Scientist: How does a nanobody grip a helical surface where acidic side chains surround a few nonpolar ones? The target is an MmcQ/YjbR family DNA-binding protein from the Terrabacteria group.
Target sequence: MGADTAAADVPALLERVRAECLALPEATERLSHGSPSFFVRKMFLTWVDDHHGDGNTGFWCAAPPGAQTALLAEDPERFFHPPYVGGRGWLGVRLVLASGRAPDWDEITELIEDAYRTVAPAKLVRALDER
Starting nanobody: DVQLVESGGGLVQPGGSLRLSCAASGRSFKYRGYGWFRQAPGKAREFVVAIDRSGNTEDAVSLEGRFTISRDNAKNTVYLQINSLRPEDTAVYYCASARILLIEDFPLPENYLYWGQGTLVTVSS

A model of the two together, with the target as the first chain:
């Protein structure tokens, strides 16, 4: 009866990431290689769950120069170099951690917004920032 | 949404010291870098000093170490300590908040999303 429920609620994590991405000006969603992915004309974030058996649940997102390297050095439990887009400086973000720590949504929300700013046309970035 | 409010400006004598504060509202304070800039009458805004999310600092070499930035994440506040004040330090001082992912190029004002209204420091001649 008192079953342990420490396992992560992955669908709820995806739903929150989806909601935050789709709240951004003109953001859209479509599948890319079977994964929920988010676009403002170009992709700025793609959801990942055990991509090719890598054990990561979270997302890959656009990031400005230097951010991938610095954040990996700061916290390699939460951040990683994603395949394919990692060579372009994209950031991998884990939402399910081996330590069991919950995501810090104050930070995650800002990362999503900054990924959007990296990709979106200047007019839309101004619309976001003037909200 | 981040709002920044500077305080602590005023009239000081040459050789004096002054501490400016920048209160940040909103969430995510601890994940951002912050910078201080200043603008003297008739001059371009110039970089003074910055602090990143890990507490590392960078200052303008021309200011000879007289300006020290610090942060208090518990109070969502950034500070600027100004020592050995000179008449040429007279300016409006602005606090600015960087993009969450800013790691480099802190002197470039285009890397800051939010700016305070500024606080005037006047050093008597």

Colleague: All structures and binding effects here are computed, not measured. Numbering is sequential, not by antibody convention. Initially, binder R32, R53 and R99 pair with target acids, while I100 and L101 in CDR3 rest against target L111.

Scientist: What comes of I to T at position 100 with L to K at position 101?

Colleague: The pair scores far below the start. No reliable pose emerges. Both original residues touched target L111 and D114, and L101 also reached A63, P64 and A67. Polar replacements probably suit that nonpolar patch poorly.

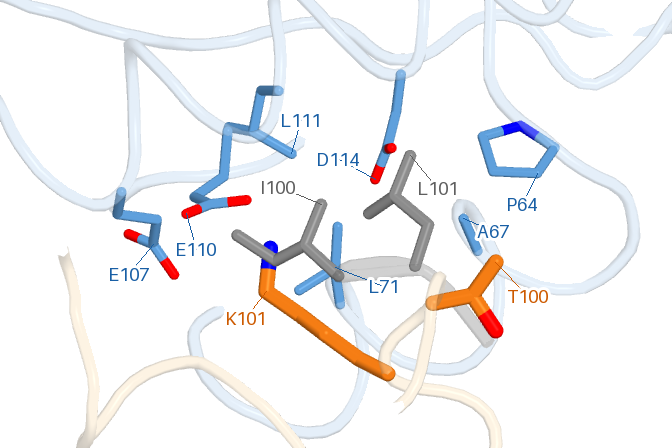
Mutations at binder positions 100 and 101 near target P64, L111 and D114, with old side chains gray, new ones orange and target residues blue. Dashes in these pictures mark polar contacts in a single prediction; the text follows the consensus of the predictions, so the two can differ.

Scientist: In CDR1, R to L at position 27, Y to L at position 31 and R to Q at position 32?

Colleague: That ranks far lower, without a dependable pose. Binder R27 lay against target D106, Y31 hydrogen-bonded to D104, and R32 paired with E110. Losing two positive charges and a hydroxyl plausibly hurts beside these acids.

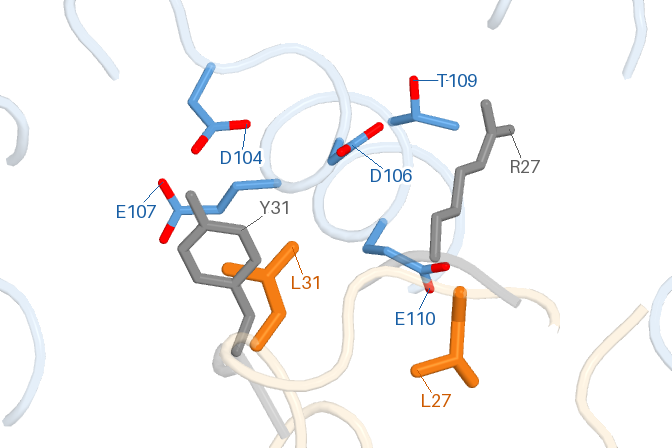
Leucines at binder positions 27 and 31, overlaid on the earlier pose near target D104, D106 and E110.

Scientist: Y to R at position 31, I to K at position 100 and Y to H at position 114?

Colleague: Far below the start, with placement uncertain. Binder Y31 and I100 both touched target E107, while binder Y114 only grazed target R117. Added positive charge apparently cannot replace their packing, though no mutation is isolated.

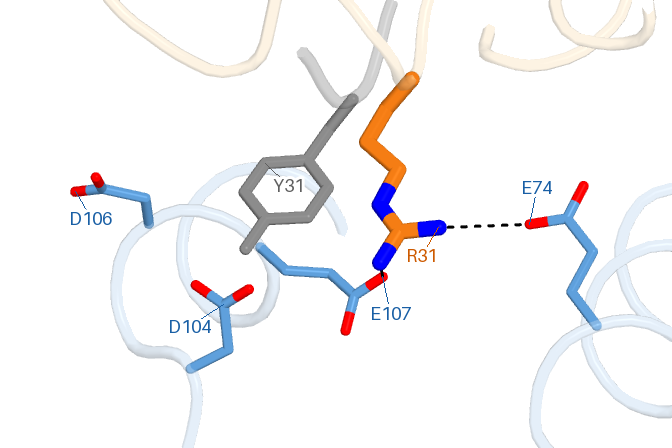
Y to R at position 31, near target D104, D106 and E107.

Scientist: And R to D at position 99 alone?

Colleague: It ranks much lower and yields no trustworthy pose. The arginine formed a salt bridge with target D114 and hydrogen bonds to its backbone and to T118. Aspartate is shorter and would likely repel D114.

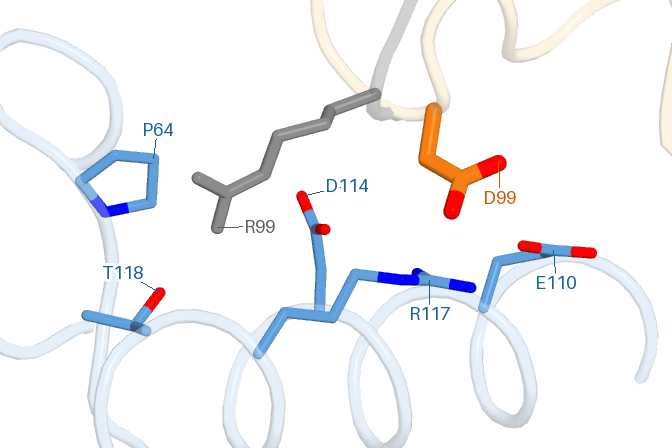
R to D at position 99, overlaid on the earlier pose near target D114, R117 and T118.

Scientist: What about L to N at position 101?

Colleague: This scores far below the start. The pose is unresolved. Asparagine is about leucine's size but polar, suggesting that target P64, A67 and L111 favor a hydrocarbon partner.

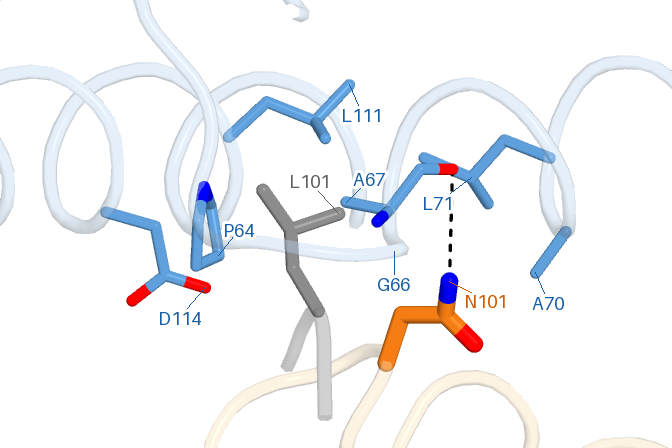
L to N at position 101, near target P64, A67 and L111.

Scientist: Next, I to F at position 100 and E to Q at position 104?

Colleague: Together they rank higher and become the best design so far. The pose shifts: binder F100 lies against target P64, D114 and R117, leaving isoleucine's spot by L111. Binder Q104 meets P64, where glutamate merely brushed G66. Binder R32 takes over the D114 salt bridge from R99, though it nears the target's like-charged R117. Either the ring or the removed negative charge could be helping.

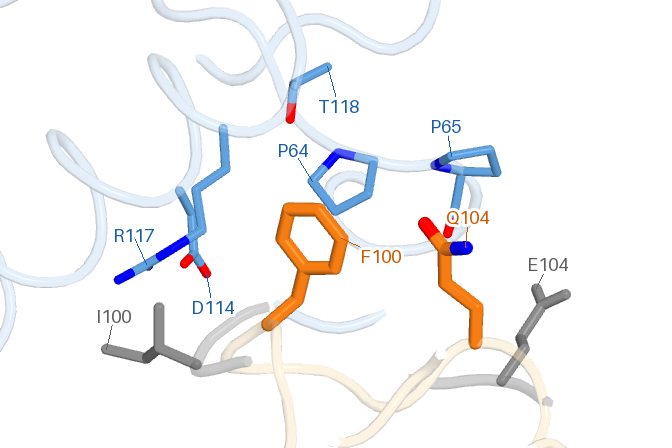
Mutations at binder positions 100 and 104 near target P64, D114 and R117, with the old binder overlaid on the new pose.

Scientist: From there, Q to I at position 104?

Colleague: It scores below the best design so far, so glutamine stays. Contact moves from target P64 to P65 and G66, while binder R27 loses a salt bridge to D106 and binder Y114 a hydrogen bond to D129's backbone. Those distant losses may matter more.

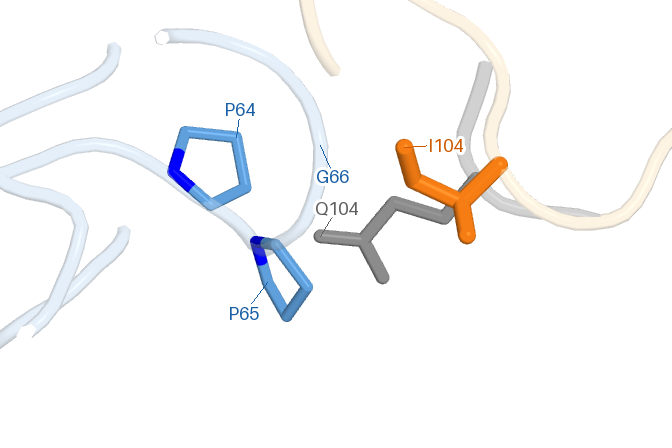
Q to I at position 104, beside target P64, P65 and G66.

Scientist: How does L to I at position 102 fare?

Colleague: It ranks higher and is carried forward. Leucine touched target A70 and L71; isoleucine adds A67, and binder R53 now packs against target E74. Branching nearer the backbone seems to fit this helix better.

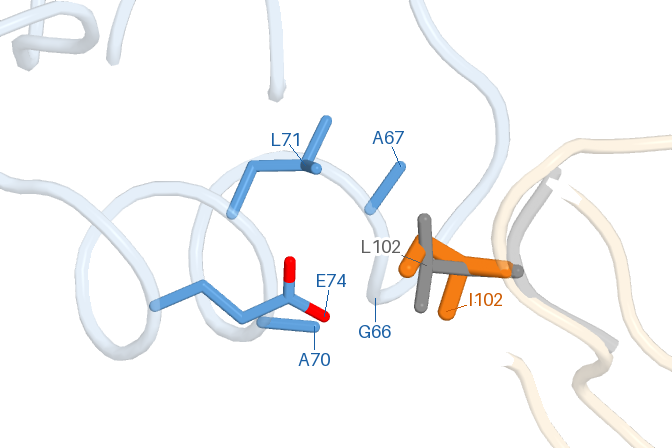
L to I at position 102, beside target A67, A70 and L71.

Scientist: In CDR2, E to D at position 58?

Colleague: The ranking is essentially unchanged, and glutamate stays. Neither acid makes lasting contact with the target, which probably explains the indifference.

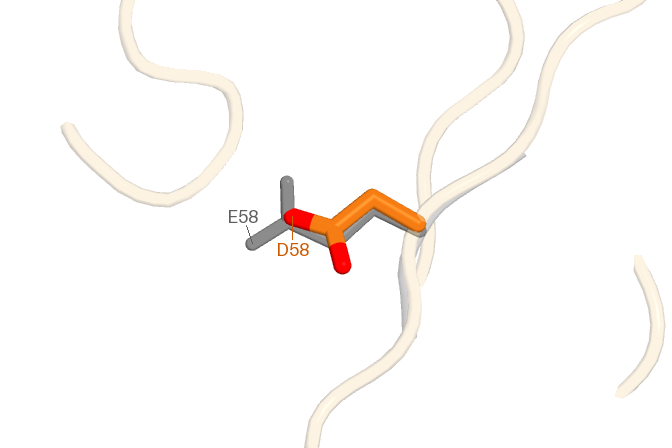
E to D at position 58, with no target residue close enough to draw.

Scientist: F to S at position 100?

Colleague: Serine scores below phenylalanine, which is kept. The ring's contacts with target P64, D114 and R117 vanish, presumably because serine is too small to reach. New CDR1 contacts with target T109 and E110 do not compensate.

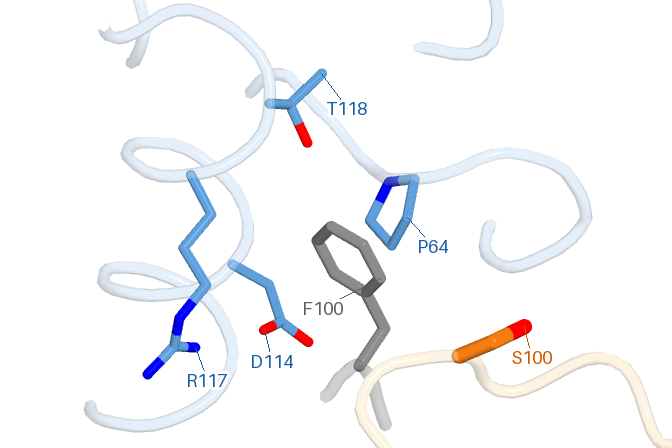
F to S at position 100, near target P64, D114 and R117.

Scientist: Now S to G at position 28, Y to T at position 34 and Y to K at position 114?

Colleague: This round ranks higher, giving a new best design so far. Binder K114 hydrogen-bonds to the backbone of target D129, which tyrosine only skimmed. G28 gives up most of serine's contact with target E110, and position 34 has no stable contact either way. Lysine may suit its acidic neighbor, but the credit cannot be divided.

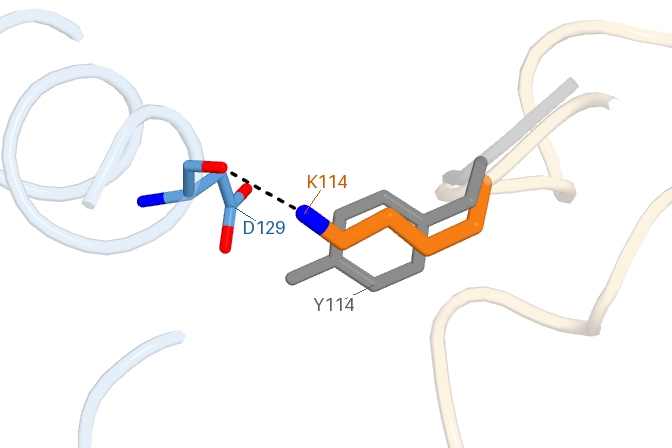
Y to K at position 114, beside target D129.

Scientist: G to H at position 28, L to K at position 101 and Q to S at position 104?

Colleague: They score far below the best design so far. Binder H28 gains a hydrogen bond to target E110, but K101 keeps only L111, losing leucine's E110 contact and backbone hydrogen bond to D114. S104 lets go of target P65, and F100 of R117. Charge at position 101 is a plausible culprit, though not isolated.

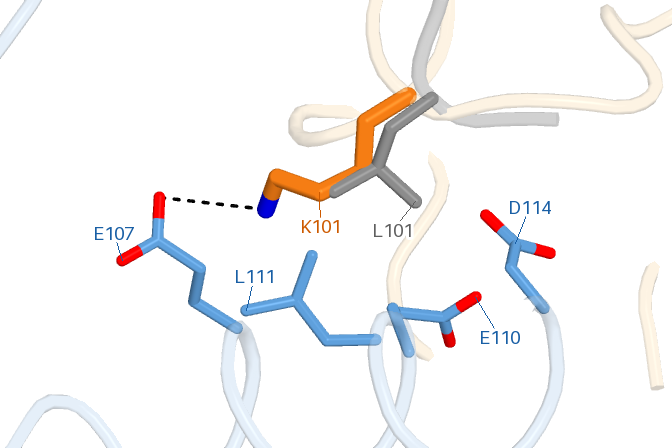
L to K at position 101, near target E110, L111 and D114.

Scientist: R to W at position 53 with S to I at position 54?

Colleague: The variant ranks far lower. Binder W53 lies on target A70, L71 and E74, and I54 on E74, but arginine's salt bridges to E74 and E107 and serine's hydrogen bond to E74 are gone. Covering carboxylates without pairing them is probably costly.

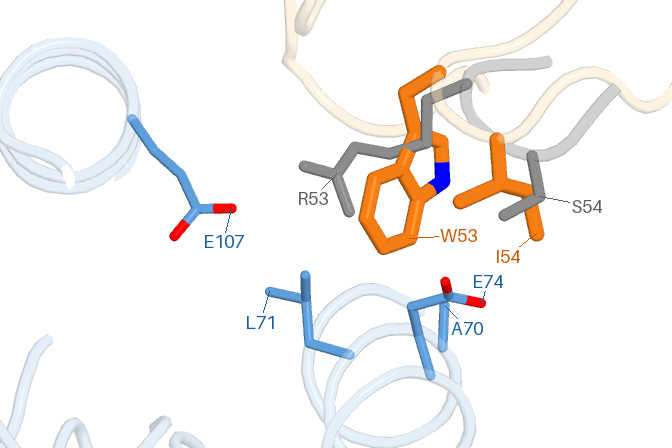
Mutations at binder positions 53 and 54, near target L71, E74 and E107.

Scientist: What of R to G at position 53, R to E at position 99 and L to M at position 101?

Colleague: They score far lower, with no credible pose. Binder R53's salt bridges are removed, and R99, by now paired with target D129, reverses charge. That may suffice, so methionine's fit against target L111 cannot be judged.

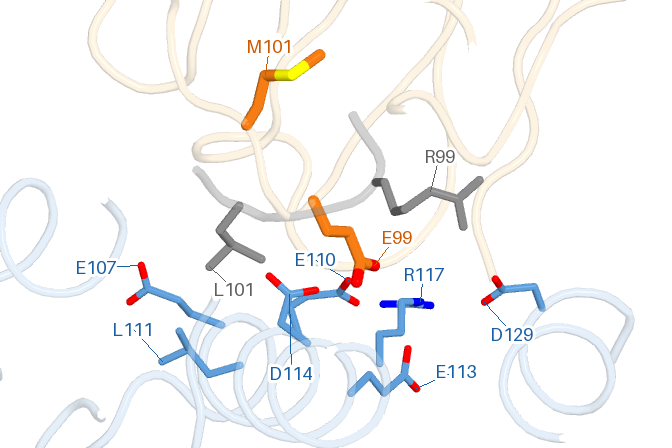
Mutations at binder positions 99 and 101, overlaid on the earlier pose near target L111, D114 and D129.

Scientist: L to K at position 113?

Colleague: It ranks far below the best design so far. Leucine rested on target D129; lysine finds no steady partner. The pose shifts, with binder R99 gaining salt bridges to target E110 and D114 while R32 loses D114. Leucine may help hold the loop in place.

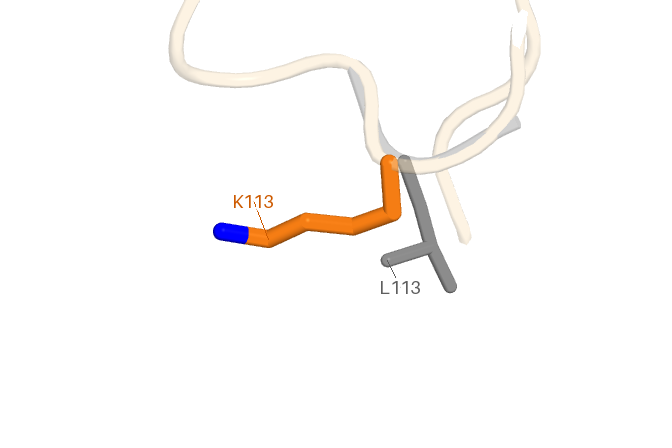
L to K at position 113, with the old binder overlaid on the new pose and no target residue close enough to draw.

Scientist: And I to K at position 102?

Colleague: Lysine scores far below isoleucine. It trades target A67, A70 and L71 for G66, and in the shifted pose binder F100 loses P64 and R117, and R99 its D129 salt bridge. That nonpolar helix face probably accommodates charge poorly.

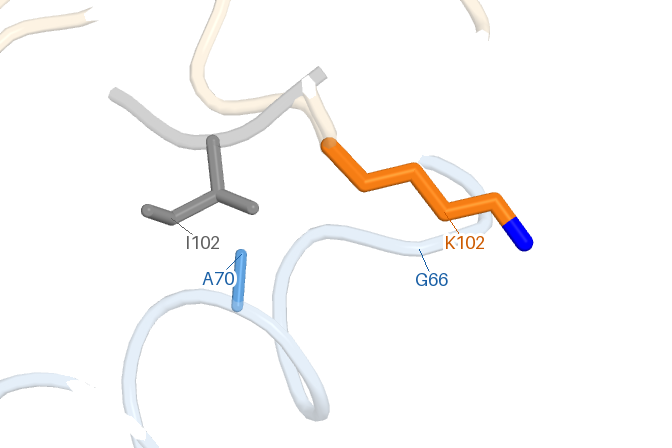
I to K at position 102, near target G66 and A70, with the old binder overlaid on the new pose.

Scientist: Which design is best overall?

Colleague: The one carrying G28, T34, F100, I102, Q104 and K114. It ranks far higher than the start, with a confidently predicted interface.
Final nanobody: DVQLVESGGGLVQPGGSLRLSCAASGRGFKYRGTGWFRQAPGKAREFVVAIDRSGNTEDAVSLEGRFTISRDNAKNTVYLQINSLRPEDTAVYYCASARFLIIQDFPLPENYLKWGQGTLVTVSS

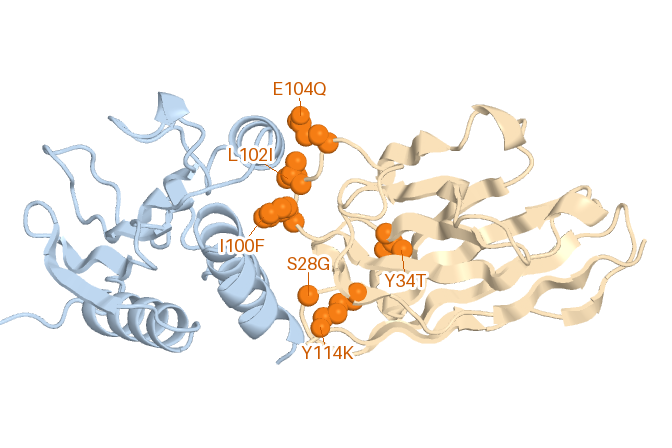
The final complex, with the target pale blue, the binder pale orange and mutated side chains as orange spheres.

Scientist: So what does this target want?

Colleague: The predictions favor a nonpolar CDR3 center: binder F100 on target P64 and R117, L101 on L111, and I102 on A67, A70 and L71. Around it, they favor arginines facing target acids: R27 at E110 and E113, R32 at E110 and D114, R53 at E74 and E107, and R99 at D129. Binder Y31, S54 and K114 supply hydrogen bonds, while Q104 and L113 add packing, though several of these positions change only in groups. They disfavor polar side chains at binder positions 100 to 102, acids at 99, nonpolar replacements at 53 and 54 together, and lysine at 113, even beside an aspartate.